User: The target is the CRISPR-associated endoribonuclease Cas2 from Chloroflexota.

Target sequence: MFVVISYDIADDRRRLKVAQTLLDFGGERVQRSVFECYITERNYERLQRGLRRHLDIEEDSVRFYVLCEHCRAQVNLWGVARPIERPGLRII

Starting nanobody: QVQLQESGGGLVQPGGSLRLSCAASGFTIRDNTMNWVRQAPGEGREWVSSIIVIADITYYADSVKGRFTIARDNVKNTLYLLMDSLKSDDTAVYYCARGGLTITAKLEAFQSWGQGTQVTVSS

Predicted structure:
Amino acid sequence: MFVVISYDIADDRRRLKVAQTLLDFGGERVQRSVFECYITERNYERLQRGLRRHLDIEEDSVRFYVLCEHCRAQVNLWGVARPIERPGLRII
Amino acid sequence: QVQLQESGGGLVQPGGSLRLSCAASGFTIRDNTMNWVRQAPGEGREWVSSIIVIADITYYADSVKGRFTIARDNVKNTLYLLMDSLKSDDTAVYYCARGGLTITAKLEAFQSWGQGTQVTVSS
């Protein structure tokens, strides 16, 4: 599955730990607070468990956008943005 | 159409217990973050508890931690709030709310709300 993760976390320490967790699951930072990730459903559940440890949900917000392949193919990149690659795929 | 229907409220003495239910239709709670929120007389709405249903991850406000338990039944598509050791400060209308894909206790992010059920704790 392809997931876009966007977060709004004010505390620097929690924000760094959230970013590191996303990196550990193979996420790629595409904006300051936005990651894109190709992930299995099982690892998606594990990712959510890993993020729980670092969230203060009264202060923080994390949003998960699960995109179908057709929807992902319609993502437009402007400026210096670069698409992430699925294992075995090339940039279109 | 998305609907949330709360039930199980009532009058209870301090130290008592209640179980609230929230029957959901028009969406599957399994794929959502689900929430309980309460509003005491004359007060703003206060977040109470959340569950990330697929991961079975729960969160509680400090004011209810250790006394309230959020739970669900995916087959019945129903959210629960098990309330123990009730205090007069717990008197409120309790709302069920759908958080969708967002993990937060910030109420402005909630997508759908039930009509609420009254819980009254009186000595």

Every structure and binding outcome here is computed, not measured.

Which direction does binding move with I to F at position 54 and I to T at position 57, numbering each chain sequentially?

Expert: Downward, in the prediction. In the nanobody's CDR2, I54 grazes target E45 and Q48, while I57 rests against target Q48, R49 and R52. The variant has no reliable pose, and neither mutation can be blamed alone.

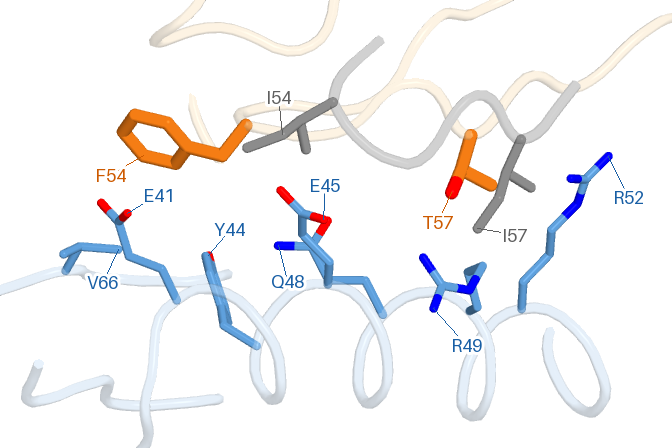
Positions 54 (I to F) and 57 (I to T), old side chains gray and new orange, with target E45, Q48, R49 and R52 blue. Dashes in these pictures mark polar contacts in a single prediction; only those that persist from model to model count as bonds in the text.

User: How would A to F at position 105 change the interaction?

Expert: It would weaken it, as modelled. A105 in CDR3 pairs backbones with target I57 and lies against target I57 and E58. The variant cannot be placed confidently, perhaps because the ring lacks room.

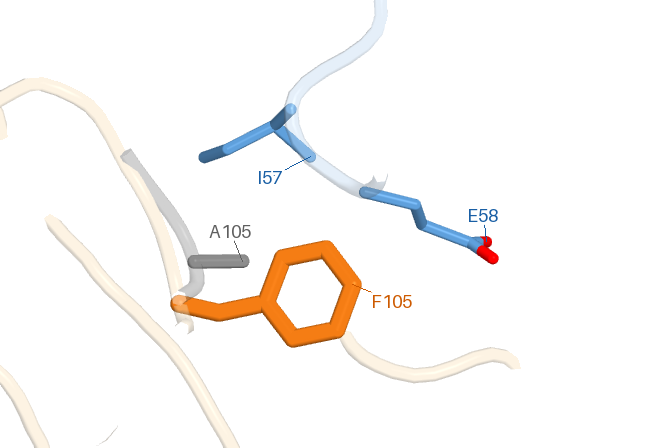
A to F at position 105, with target I57 and E58.

User: True or false: D to N at position 31 with L to N at position 101 strengthens binding.

Expert: True, predicted binding improves, and both carry forward. Position 31 in CDR1 makes no lasting contact either way. In CDR3, N101 keeps leucine's packing and backbone pairing with target F64 and adds a side-chain hydrogen bond to that backbone. This may explain the gain, though neither mutation is tested alone.

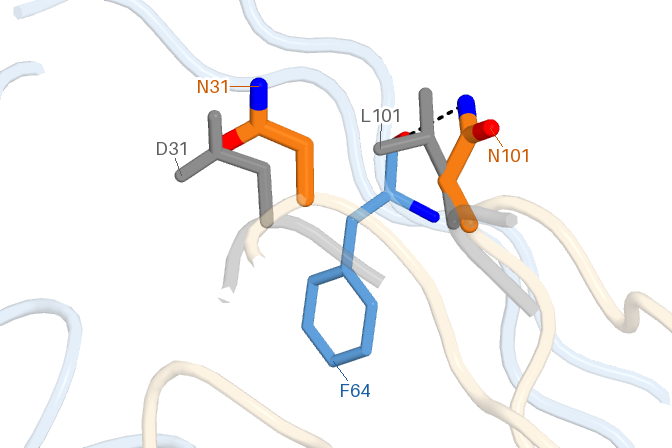
Positions 31 (D to N) and 101 (L to N), with target F64.

User: Tell me what I to Q at position 52 does to affinity.

Expert: It sharply lowers predicted affinity. I52 in CDR2 only brushes target Q48, yet the variant has no dependable pose. The contacts don't explain this; isoleucine may support the loop's shape.

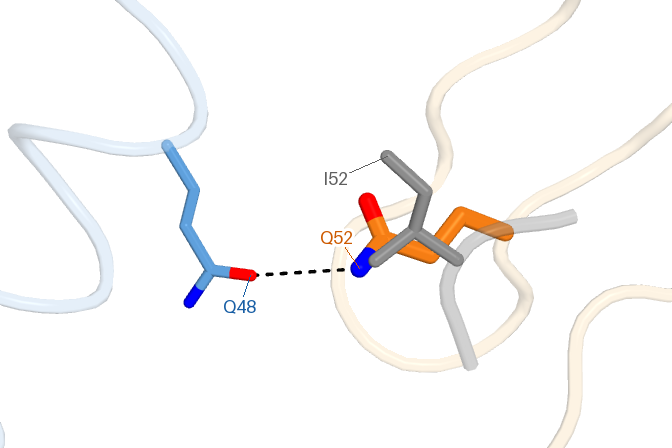
I to Q at position 52, with target Q48.

User: After Y to K at position 59, is the nanobody worse than the best design so far?

Expert: Yes, it is predicted to bind far worse. Y59 in CDR2 leans on target R52 and I57. Lysine leaves the pose uncertain, plausibly because its positive charge repels that arginine.

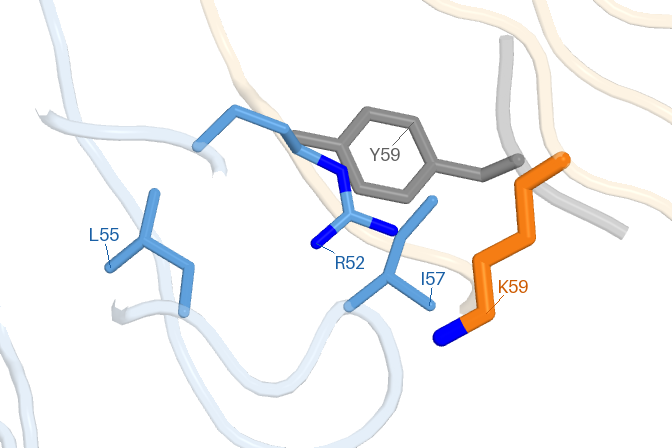
Y to K at position 59, with target R52, L55 and I57.

User: Which way does binding move with I to R at position 57 and A to V at position 105?

Expert: Steeply downward in the prediction, with no trustworthy pose. Arginine puts a positive charge where isoleucine meets target R49 and R52, and valine may crowd the backbone pairing with target I57. Either could be responsible.

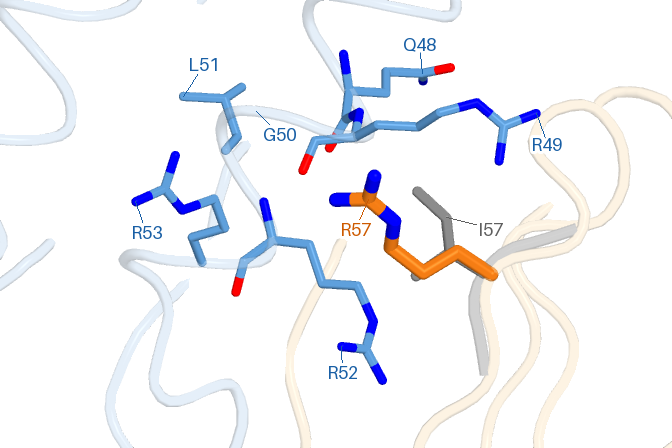
I to R at position 57, overlaid on the earlier pose, with target Q48, R49 and R52.

User: How would T to V at position 102 change the interaction?

Expert: It would greatly strengthen the modelled interaction, so valine stays. T102 in CDR3 hydrogen-bonds to target R63, whereas the similarly sized valine packs against it, probably suiting the nonpolar stretch of arginine's side chain. Nanobody T104 also gains a hydrogen bond to the backbone of target I57.

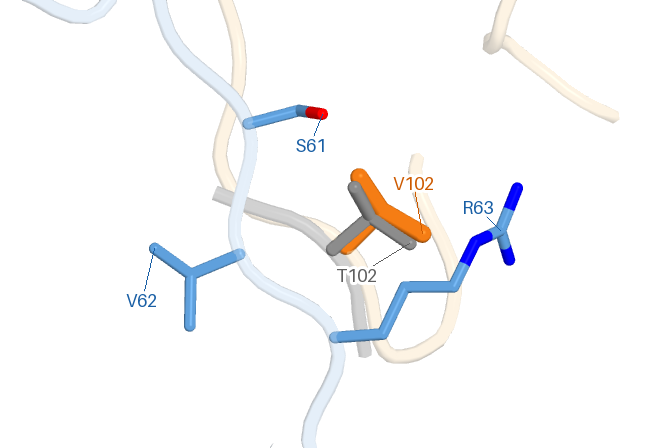
T to V at position 102, with target S61, V62 and R63.

User: True or false: K to H at position 106 strengthens binding.

Expert: False; computed binding gets much weaker. This CDR3 residue still touches target E59, but its hydrogen bond shifts from that residue's backbone to target E58's. Nanobody T104 loses its new bond, and nanobody D62 comes near target E58, suggesting repulsion between negative charges.

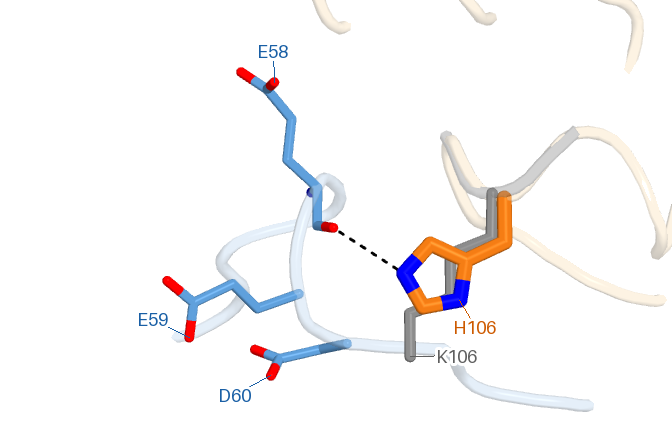
K to H at position 106, with target E58, E59 and D60.

User: Tell me what Y to E at position 59 does to affinity.

Expert: It raises predicted affinity and carries forward. Glutamate keeps the packing with target R52 and I57 and adds a salt bridge to R52, a likely source of the gain. Nanobody I54 also settles against target Y44, E45 and Q48. In exchange, nanobody I57 leaves target Q48, and nanobody T58 and K106 lose their hydrogen bonds to target R52 and E59, respectively.

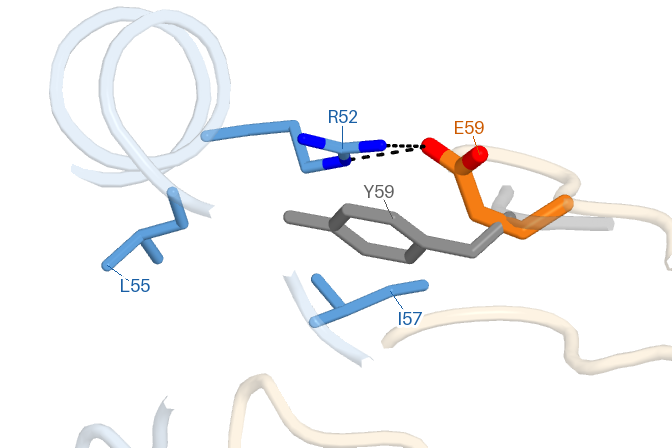
Y to E at position 59, with target R52, L55 and I57.

User: Is the nanobody worse with I to L at position 54 than the best design so far?

Expert: Yes, it is expected to bind worse. Leucine still meets target Y44 and E45 but loses Q48, and nanobody N101 loses side-chain hydrogen bonds to target Y44 and the F64 backbone. A new salt bridge from nanobody R30 to target E41 apparently cannot compensate.

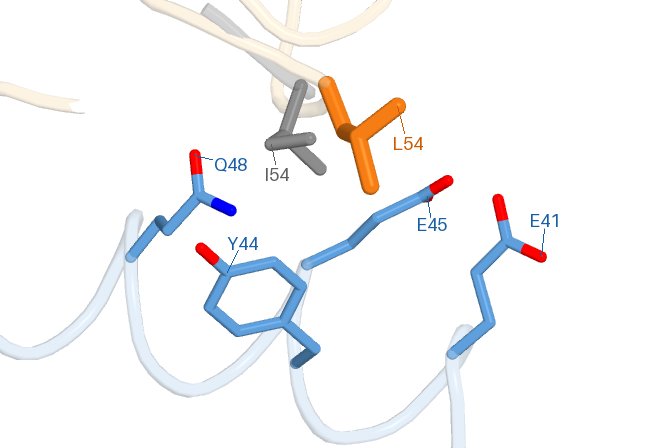
I to L at position 54, with target E41, Y44, E45 and Q48.

User: Which direction does binding move with N to W at position 101 and T to V at position 104?

Expert: Far downward, as computed, with no reliable pose. Tryptophan adds bulk where asparagine bonds to target Y44 and F64. Valine lacks the hydroxyl through which T104 in CDR3 bonds to the backbones of target I57 and D60. This round cannot separate their effects.

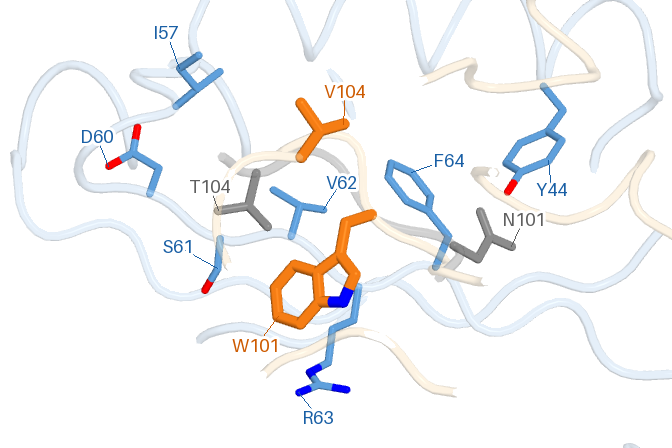
Positions 101 (N to W) and 104 (T to V), with target Y44, I57, D60 and F64.

User: How would E to K at position 59 change the interaction?

Expert: It is predicted to weaken it severely, leaving the pose uncertain. Lysine cannot keep the salt bridge to target R52, and its second failure here supports charge repulsion as the reason.

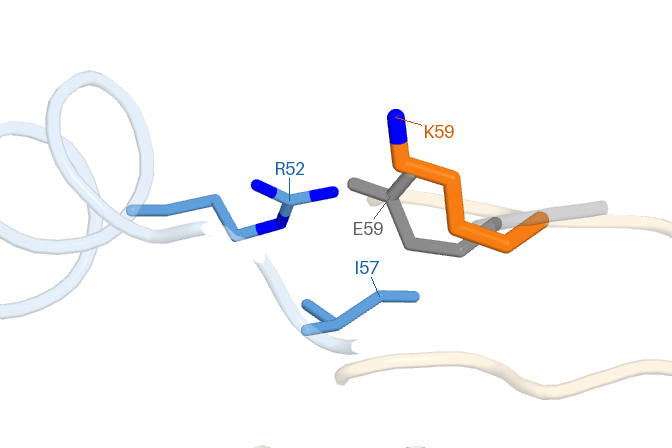
E to K at position 59, with target R52 and I57.

User: True or false: Q to D at position 111 strengthens binding.

Expert: False; predicted binding is essentially unchanged, and glutamine stays. Q111 in CDR3 only skims target R63 and aspartate makes no steady contact, so little seems to be at stake.

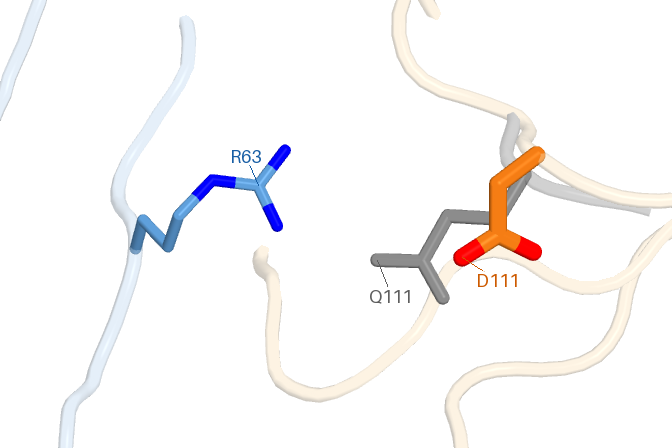
Q to D at position 111, with target R63.

User: Tell me what E to L at position 59 does to affinity.

Expert: It lowers modelled affinity greatly. Leucine still lies against target R52 and I57, but the salt bridge disappears, as does nanobody I54's packing with target Y44, E45 and Q48. Nonpolar contact seems a poor substitute for the charge.

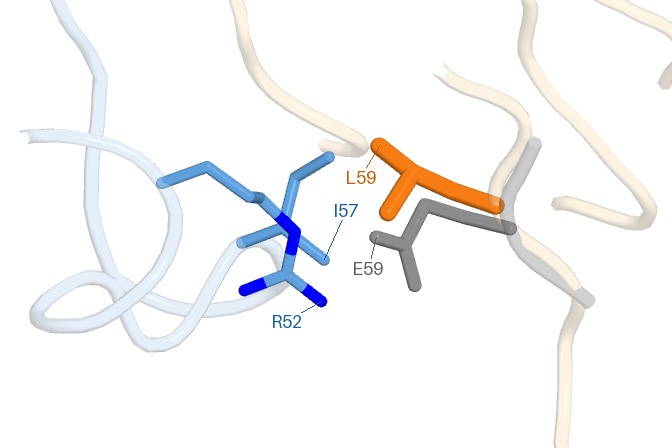
E to L at position 59, with target R52 and I57.

User: Does A to Y at position 109 make a worse binder than the best design so far?

Expert: Yes, far worse in the prediction. A109 in CDR3 hardly reaches target R63. Tyrosine hydrogen-bonds to target D8 and presses on target S61, but nanobody I103 loses contact with target Q48. The larger side chain may displace the loop.

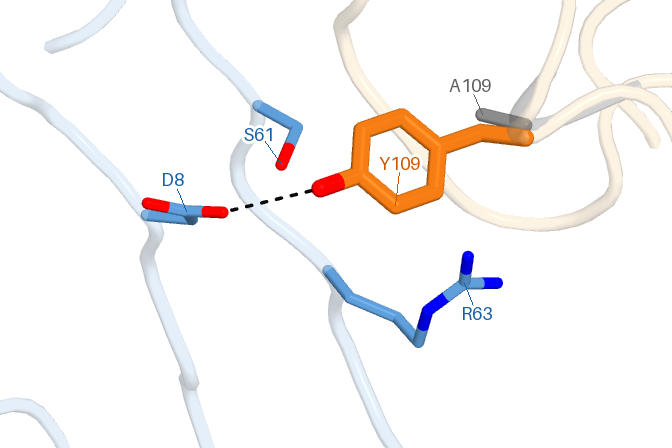
A to Y at position 109, with target D8, S61 and R63.

User: Which way does binding move with A to H at position 55?

Expert: Sharply downward, as modelled. A55 in CDR2 nestles against target R49 and hydrogen-bonds to it through its own backbone. The variant has no convincing pose; histidine may be too large for so close an approach.

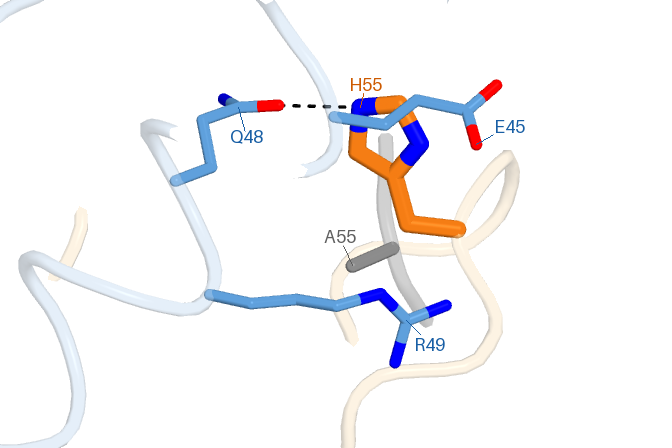
A to H at position 55, with target E45, Q48 and R49.

User: How would N to M at position 101 and V to I at position 102 change the interaction?

Expert: They would greatly weaken the predicted interaction, leaving no clear pose. Methionine cannot reproduce asparagine's side-chain bonds to target Y44 and F64, and isoleucine may crowd target R63. Their separate contributions are unknown.

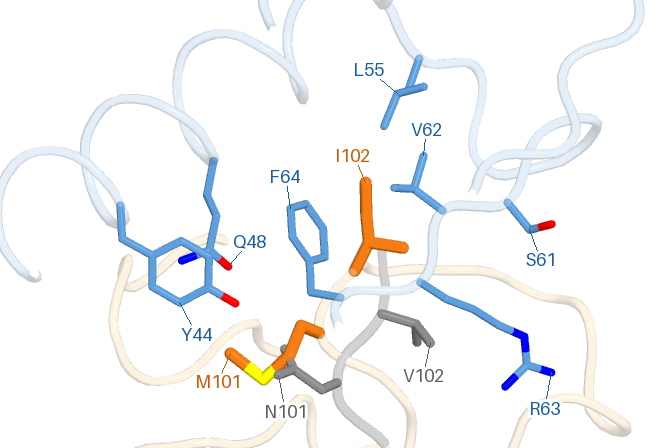
Positions 101 (N to M) and 102 (V to I), with target Y44, R63 and F64.

User: True or false: N to G at position 101 strengthens binding.

Expert: False; computed binding gets much weaker, and the pose is unresolved. Glycine has no side chain to bond with target Y44 or F64, and its flexibility may loosen the backbone pairing.

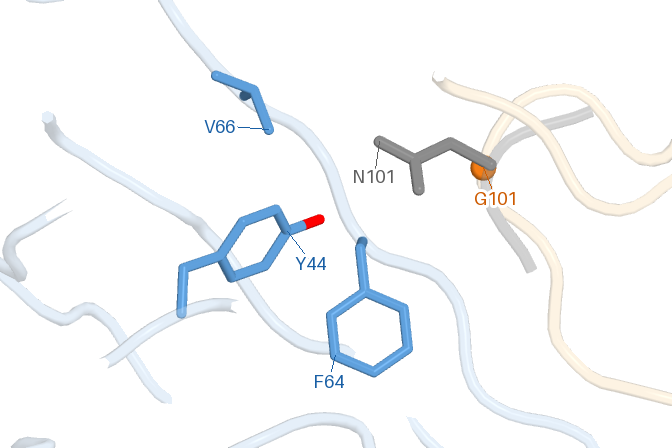
N to G at position 101, with target Y44, F64 and V66.

User: Tell me what V to D at position 102 does to affinity.

Expert: It lowers predicted affinity steeply, with no dependable pose. Although aspartate could in principle attract target R63, valine outperforms both it and threonine, suggesting that this spot rewards nonpolar packing.

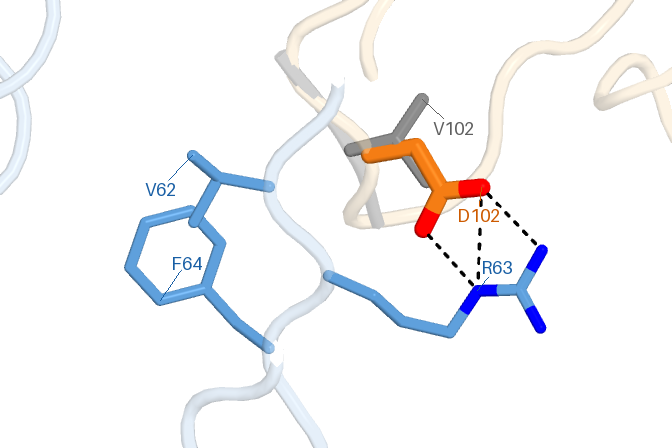
V to D at position 102, with target V62, R63 and F64.

User: Which design is best overall, and what does this target want?

Expert: The best design is: QVQLQESGGGLVQPGGSLRLSCAASGFTIRNNTMNWVRQAPGEGREWVSSIIVIADITEYADSVKGRFTIARDNVKNTLYLLMDSLKSDDTAVYYCARGGNVITAKLEAFQSWGQGTQVTVSS

It carries D to N at position 31, Y to E at position 59, L to N at position 101 and T to V at position 102. It is predicted to bind far better than the start, with a confidently modelled interface.

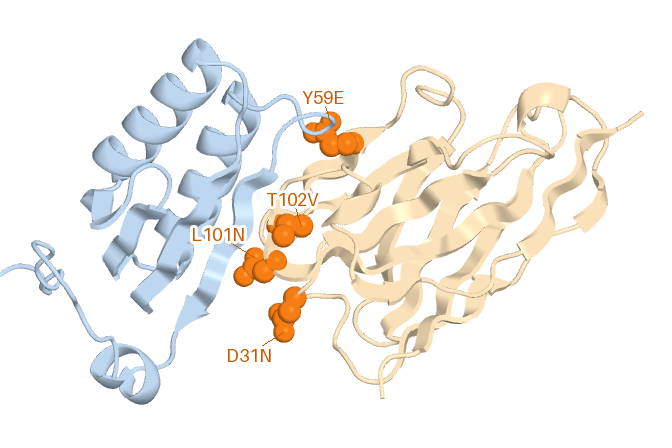
The whole final complex, target pale blue and nanobody pale orange, with mutated side chains as orange spheres.

The predictions favor a CDR3 whose positions 101, 103 and 105 pair backbones with target F64, V62 and I57. Along it, they prefer hydrogen-bonding asparagine at 101, compact nonpolar valine at 102, small alanine at 105 and lysine over histidine at 106. Nanobody I103 and framework W47 supply packing, while T104 bonds to the target's backbone.

In CDR2, they favor a negative charge at 59 facing target R52, isoleucine at 52 and 54, and alanine at 55, with nanobody I57 resting against the target helix.

They disfavor lysine or leucine at 59, large rings at 55, 105 or 109, glycine at 101 and aspartate at 102. A nearby target arginine does not always call for an acid: the predictions reward a salt bridge from position 59 to R52, but nonpolar contact from position 102 to R63.